Target, a polyhydroxyalkanoic acid system protein from Zooshikellaceae: MANIEIKRTHGTTIEKAKQAVQQIADEMQSSMGLTCQWDSDYHLTFKQTGVQGSIKVTEERVEIDVKLNAIMKAFKGTIEQQINQRLDKLIKS

Starting nanobody: QVQLVESGGGMVQPGGSLRLSCAASGFTFSTLFMSWVRRAPGKGPEWVSTIVALFGIVSYADSVKGRFTISRDNAKNTLYLQMNSLKPEDTALYYCTAVEGPDFDDDGNATDYWGQGTQVTVSS

Structure prediction before any mutation:
């Protein structure tokens, strides 16, 4: 199962929340070389060596799951903090 | 084949600055994180700084915080260490390291790559 599970109420419309997720995905692709792909209208997956995850957008929440290999688990707390900081900037709840 | 090649070392006076570079090359370079490690004369290795590929998370040894900045150019596969306010105790051979790991296997199959090092000498 996921090593990091985040559920965050977005307090906006589902379409605005999707736009925020798209912005996060663009930053991950351009700055970190992550491969990001929408598997459906409101479900995005992303991966890099040792890191795999998904972002699901619902009418109420953004739900993020991240799976880390054994080595990347050493950075779990910092990775989770970075995700929350980005959500705080783009989704005000 | 994966290679790490450091450059940018040299001699500077205390208070001076240097920027180290580490060029990574190879066809299958899969990096979890990269680090700078230094070895002062007659001493064992000392960790200096690490950059994690995901989110560009950085960390520093207390002895270099505020003076050194690690960064990475992913397009060029190059790691940098900007060293400011250099002190004689920063004199060392500086190595670039990279950790490559398997995908989601619980068997830790990490591979450590090391460069040959670049000498930094801070003389009063």
């Amino acid at each position: 199962m996921a090593n990091i599970e985040i559920k965050r109420t977005h307090g906006t419309t589902i379409e605005k929340a999707k736009q925020a997720v798209q912005q996060i995905a663009d930053e991950m692709q351009s700055s970190m070389g992550l491969t990001c792909q929408w598997d459906s209208d409101y479900h995005l997956t992303f991966k890099q060596t040792g890191v795999q995850g998904s972002i699901k957008v619902t009418e109420e929440r953004v739900e993020i799951d991240v799976k880390l290999n054994a080595i990347m688990k050493a950075f779990k707390g910092t990775i989770e903090q970075q995700i929350n900081q980005r959500l705080d900037k783009l989704i005000k709840s | 084949q994966v290679q790490l090649v450091e450059s940018g070392g040299g001699m500077v006076q205390p208070g001076g600055s240097l920027r180290l570079s580490c060029a990574a090359s190879g066809f299958t370079f899969s990096t979890l994180f990269m680090s700078w490690v230094r070895r002062a004369p007659g001493k064992g290795p000392e960790w200096v700084s690490t950059i994690v590929a995901l989110f560009g998370i950085v960390s520093y040894a207390d002895s270099v915080k505020g003076r050194f900045t690690i960064s990475r150019d992913n397009a060029k596969n190059t790691l940098y260490l900007q060293m400011n306010s250099l002190k004689p105790e920063d004199t060392a051979l500086y190595y670039c390291t990279a950790v490559e790991g398997p995908d989601f296997d619980d068997d830790g199959n990490a591979t450590d790559y090391w460069g040959q090092g670049t000498q930094v000498t801070v003389s009063s």

The target site combined a largely hydrophobic helical face (Ile71, Met72, Phe75, Ile79) with residues 31–34 and the strands and loops around residues 46–52 and 67–70. Numbering ran sequentially along each chain. All structures and binding effects came from computation rather than experiment. Each candidate carried substitutions in the template, the best binder so far.

When introduced into the starting binder, p.Ser30Gly, p.Val52Thr, p.Leu54Ala and p.Asp107Leu greatly improved predicted binding. In CDR2, Thr52 retained valine's contacts with target Met72 and Phe75, while position 54 exchanged target Leu34 and Ile79 for Gln48, keeping Val51. Binder Phe55 left target Gln82 and Arg86, gaining Leu34 and a backbone hydrogen bond with Met32, perhaps because alanine made room. This candidate became the template.

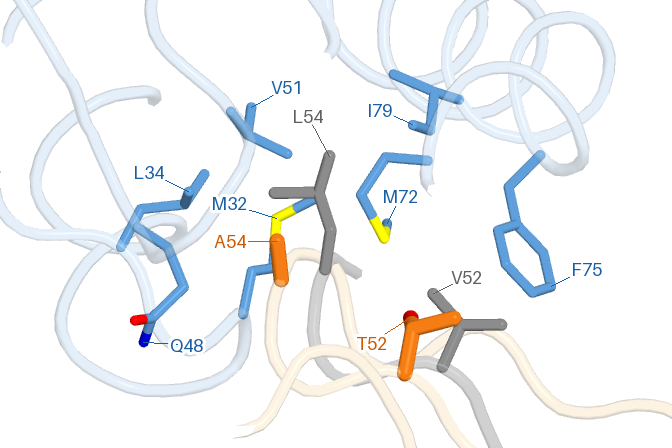
Substitutions p.Leu54Ala and p.Val52Thr (old side chains gray, new orange) with target Gln48, Val51, Met72 and Phe75 (blue). The close-ups each come from a single predicted structure, whose polar contacts are dashed; the description keeps to bonds found in a majority of the models.

Versus the template, the p.Thr31Ile, p.Gly56Ala and p.Asn109Ser candidate was predicted to be the stronger binder. Position 31 still grazed target Thr49, Ala56 brushed target Ser31 as well as Met32, and position 109 made no stable contact. These small differences did not explain the gain. All three substitutions were kept.

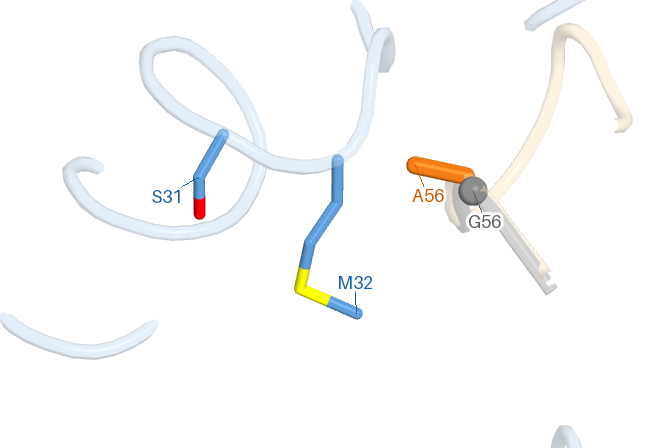
Substitution p.Gly56Ala with target Ser31 and Met32.

The p.Ala53Ile, p.Val99Leu, p.Gly101Leu and p.Gly108Ser candidate was expected to bind more strongly. Ile53 offered target Gln48 a larger side chain, and Leu101 in CDR3 rested against target Thr49, which glycine had only grazed. Binder Phe104 gained a backbone hydrogen bond to target Asn69, although contacts from Phe55 to target Ile83 and Asp103 to target Gly50 disappeared. Added nonpolar packing may have helped. This became the template.

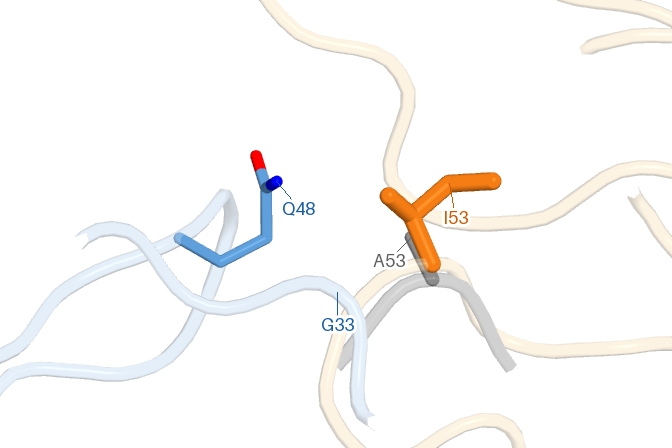
Substitution p.Ala53Ile with target Gly33 and Gln48.

The binder with p.Ile31Thr, p.Thr52Ile, p.Ala54Leu and p.Phe104Glu greatly underperformed the template in prediction. It could not be placed reliably and was discarded. Phe104 had lain across target residues 50–52 and 67–69, where a charged glutamate would presumably replace a broad ring poorly.

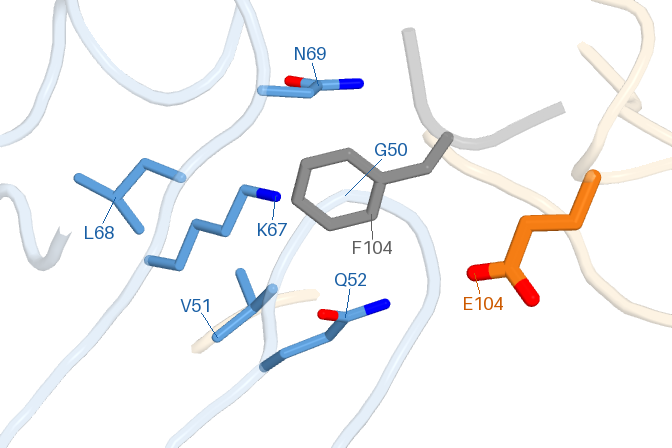
Substitution p.Phe104Glu, overlaid on the template pose, with target Val51, Gln52 and Lys67.

Modelled engagement by the p.Ile31Asn, p.Leu32Asp, p.Phe104Leu and p.Leu107Phe candidate waned sharply. Leu104 kept only Asn69 of the ring's target partners, and Asp32 lost packing against target Thr49 and Met72. New hydrogen bonds to target Asn69 and Ala70 apparently could not compensate, and the template stood.

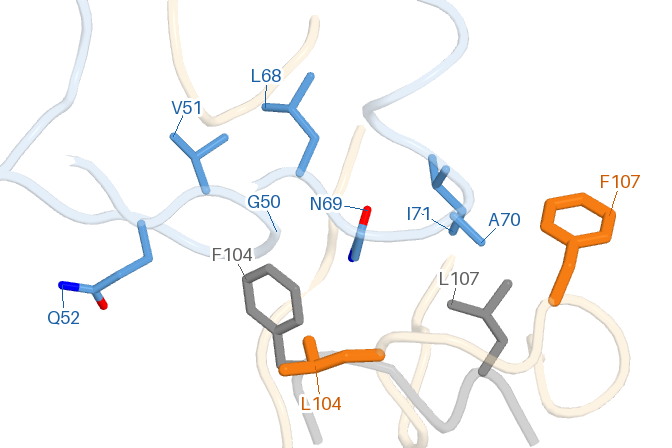
Substitutions p.Phe104Leu and p.Leu107Phe with target Asn69, Ala70 and Ile71.

With p.Gly30Ile, p.Leu32Met and p.Ile57Leu, predicted binding weakened greatly. Ile30 gained packing against target Gln48 and Thr49, Met32 kept leucine's partners, and Leu57 lost target Thr78. The contacts hardly explained so large a decline, though side-chain shape or glycine's backbone freedom may have mattered. None was kept.

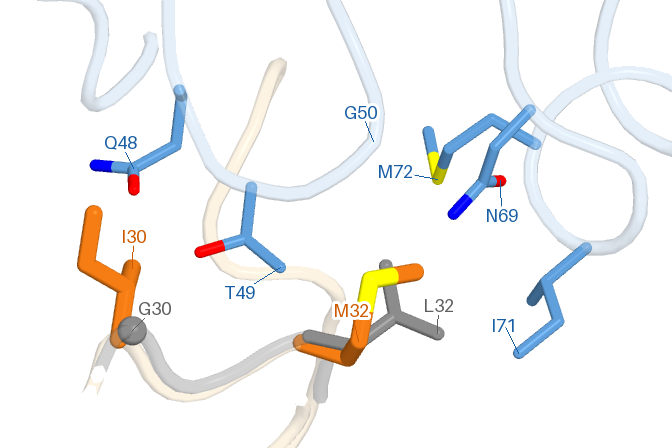
Substitutions p.Leu32Met and p.Gly30Ile with target Gln48, Thr49, Ile71 and Met72.

When introduced together, p.Ala54Met, p.Ala56Tyr and p.Phe104Leu severely impaired predicted binding. No dependable complex emerged, and the template remained. Larger neighbours may have crowded binder Phe55, compounding the loss of the ring at 104.

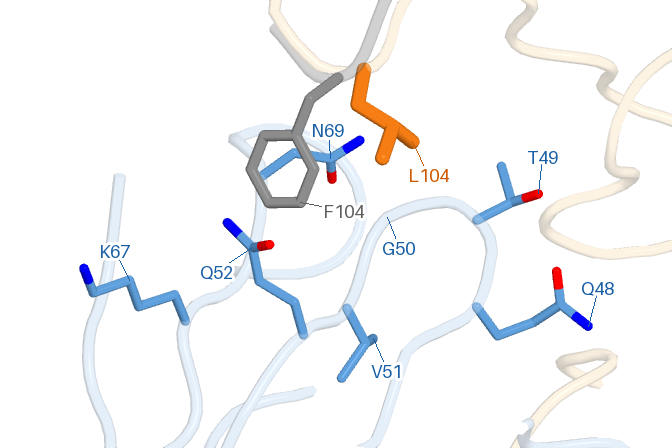
Substitution p.Phe104Leu with target Gly50, Val51 and Asn69.

Versus the template, the p.Gly30Leu, p.Ile31Phe and p.Ile57Met candidate was computed to be much weaker. Position 31 lost the backbone hydrogen bond it made to target Thr49 in the template, and Met57 traded target Phe75 and Thr78 for Gln82. Both CDR1 and CDR2 seemingly fitted less well, and the candidate was dropped.

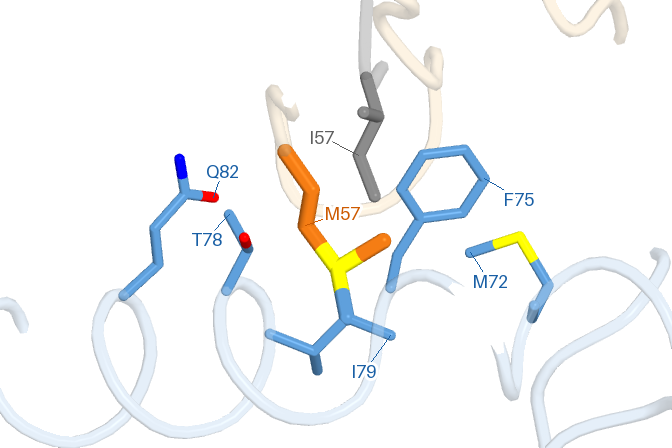
Substitution p.Ile57Met with target Phe75, Thr78, Ile79 and Gln82.

The p.Ile31Met, p.Phe55Arg, p.Ile57Val and p.Leu101Arg candidate was expected to bind far less strongly and was set aside. Its placement was uncertain, but Phe55 had nestled among target Met32, Leu34, Val51 and Ile79, nonpolar surroundings unlikely to suit arginine's charge.

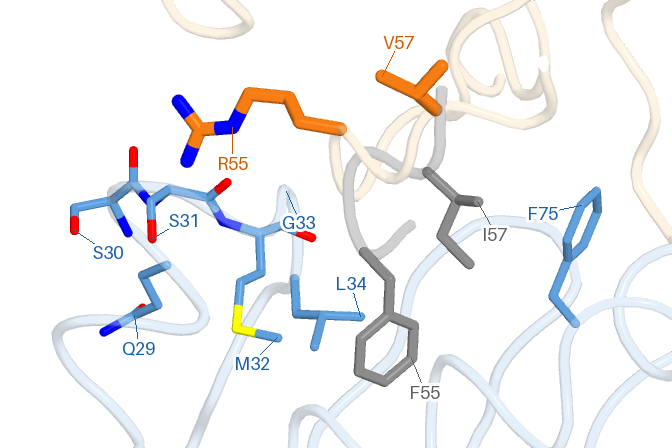
Substitutions p.Phe55Arg and p.Ile57Val, overlaid on the template pose, with target Met32, Leu34 and Phe75.

The binder with p.Thr52Tyr, p.Ile53Leu, p.Phe55Ile and p.Phe104Tyr fell far below the template in predicted binding. It lacked a reliable pose and was not retained. Although position 104 stayed aromatic, its added hydroxyl, the bulk at 52 or the missing ring at 55 could each have disturbed the fit.

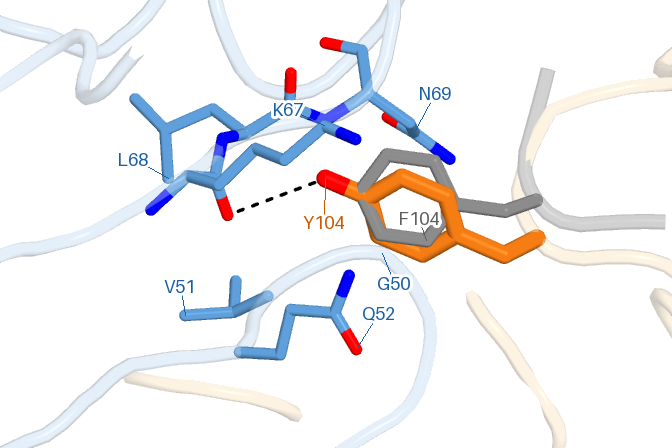
Substitution p.Phe104Tyr with target Val51, Gln52 and Leu68.

Predicted engagement by the p.Phe29Ser, p.Phe33Leu, p.Val58Thr and p.Asp112Ile candidate persisted essentially unchanged. Position 33 skimmed target Ile71 before and after, and the others had no lasting contact, which probably explained the tolerance. Binder Leu101 lost its packing against target Thr49 without evident cost. The template was not replaced.

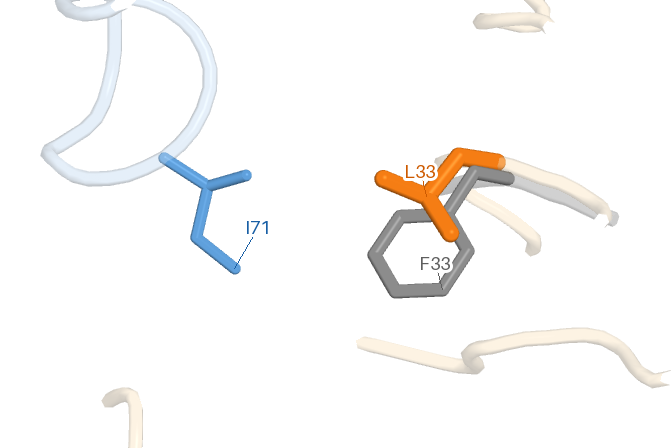
Substitution p.Phe33Leu with target Ile71.

With p.Thr52Trp, p.Phe55Thr, p.Phe104Gln and p.Asp105Tyr, computed binding weakened drastically. The orientation was unresolved, and the template stood. Polar residues replaced both interface phenylalanines, and Trp52 may have been too large to sit against target Met72 and Phe75.

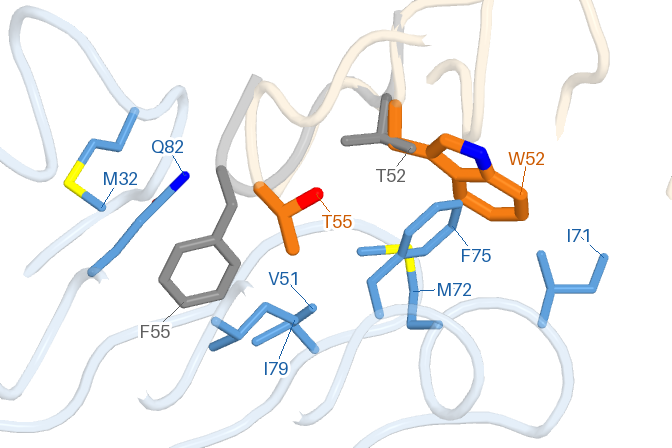
Substitutions p.Phe55Thr and p.Thr52Trp, overlaid on the template pose, with target Met32, Met72 and Phe75.

When introduced into the template, p.Leu32Glu, p.Phe55Tyr and p.Phe104Val greatly impaired predicted binding. No trustworthy pose resulted, and none was kept. Plausible causes included charge near target Ile71 and Met72, a hydroxyl in the nonpolar surroundings of position 55, and valine's short reach at 104.

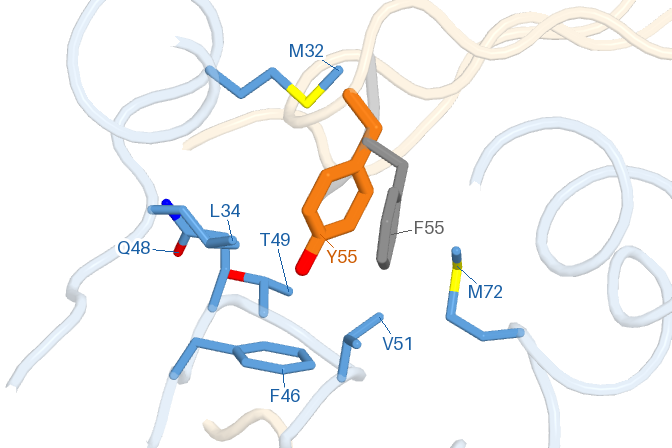
Substitution p.Phe55Tyr with target Met32, Leu34, Phe46 and Val51.

Versus the template, the p.Thr52Ser, p.Leu101Ile and p.Phe104Arg candidate was predicted to be far weaker and was discarded. Its geometry was uncertain, but serine removed a methyl group near target Met72 and Phe75, and flexible arginine probably packed less well than phenylalanine.

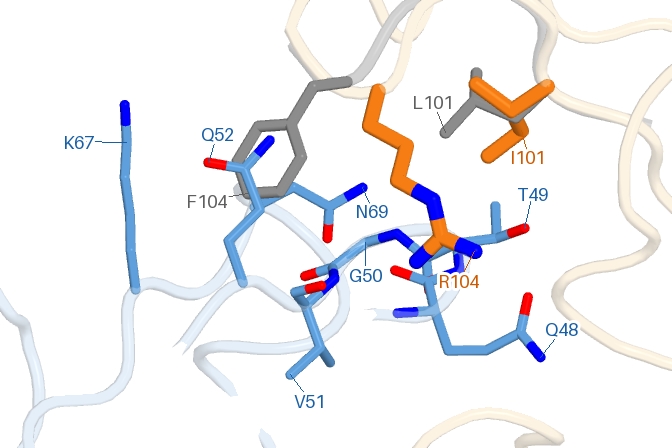
Substitutions p.Phe104Arg and p.Leu101Ile, overlaid on the template pose, with target Thr49, Gln52 and Lys67.

The p.Gly30Gln, p.Ala54Met, p.Ile57Gln and p.Phe104Met candidate was expected to bind much less strongly. It could not be positioned with confidence, and the template remained. Besides the lost ring, Met54 may have overfilled the space beside target Val51, while polar Gln57 probably suited target Phe75 and Ile79 poorly.

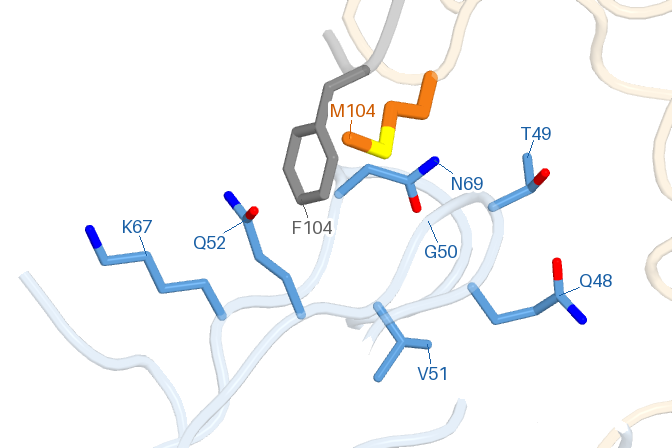
Substitution p.Phe104Met with target Gly50, Val51 and Asn69.

The binder with p.Ile31Leu, p.Ala56Lys, p.Leu101Thr and p.Phe104Asn underperformed the template in prediction. Positions 31 and 101 now only grazed target Thr49, and Asn104 exchanged the ring's packing for a hydrogen bond to the backbone of target Gly50. Lys56 settled against target Ser31 and Met32, possibly softening the loss. The candidate was not adopted.

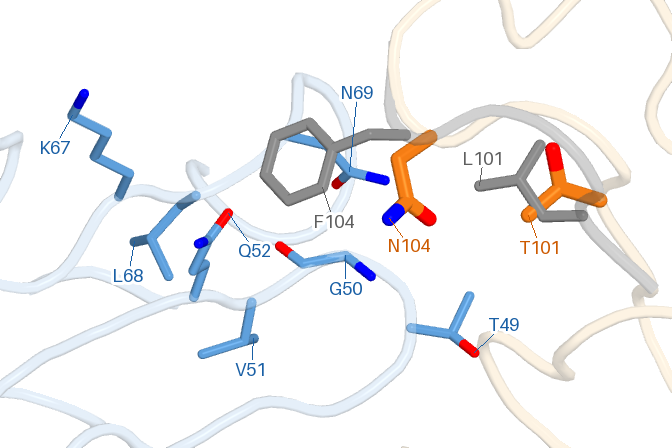
Substitutions p.Phe104Asn and p.Leu101Thr with target Thr49, Gly50 and Asn69.

Modelled engagement by the p.Leu32Pro, p.Thr52Met, p.Phe104Asn and p.Leu107Phe candidate waned steeply. Pro32 lost target Ile71 and Met72, Asn104 made only glancing contacts, and binder Ile57 left target Phe75. Extra packing by binder Phe33, Met52 and Phe107 apparently did not offset this, and the template stood.

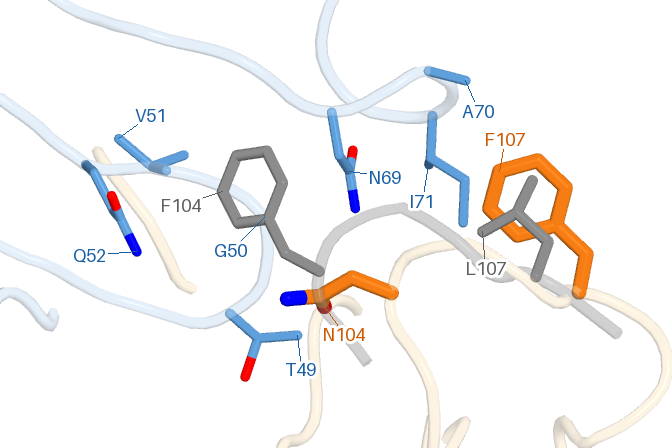
Substitutions p.Phe104Asn and p.Leu107Phe with target Gly50, Ala70 and Ile71.

The best design was the third candidate, predicted to bind far better than the start: QVQLVESGGGMVQPGGSLRLSCAASGFTFGILFMSWVRRAPGKGPEWVSTITIAFAIVSYADSVKGRFTISRDNAKNTLYLQMNSLKPEDTALYYCTALELPDFDDLSSATDYWGQGTQVTVSS

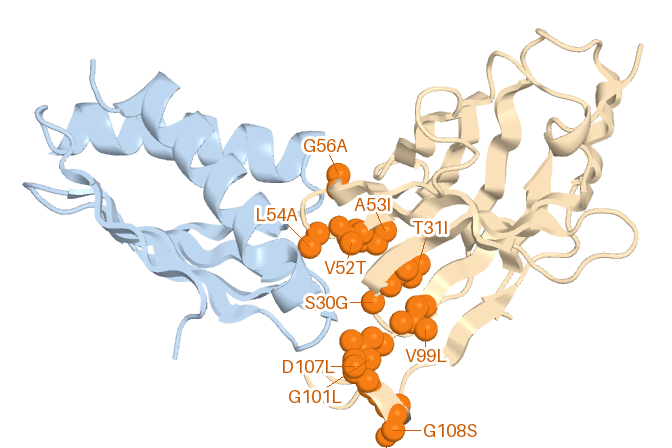
The final complex, with the target pale blue, the binder pale orange and side chains differing from the start as orange spheres.

Overall, the predictions favored two phenylalanines on the binder: Phe55 among target Met32, Leu34, Val51 and Ile79, and Phe104 across target residues 50–52 and 67–69, each also making a backbone hydrogen bond. Aliphatic Leu32 and Ile57, with compact Thr52, covered the target's helical face. Small residues at binder positions 30, 54 and 56 accompanied predicted gains, as did Ile31, Ile53 and Leu101 beside target Gln48 and Thr49, and Leu107 beside target Ile71. Because substitutions always came in groups, individual preferences remained inferences. The predictions argued against replacing either phenylalanine, enlarging positions 30, 52 or 54, or exchanging Leu32 or Ile57, whether for polar or other nonpolar residues.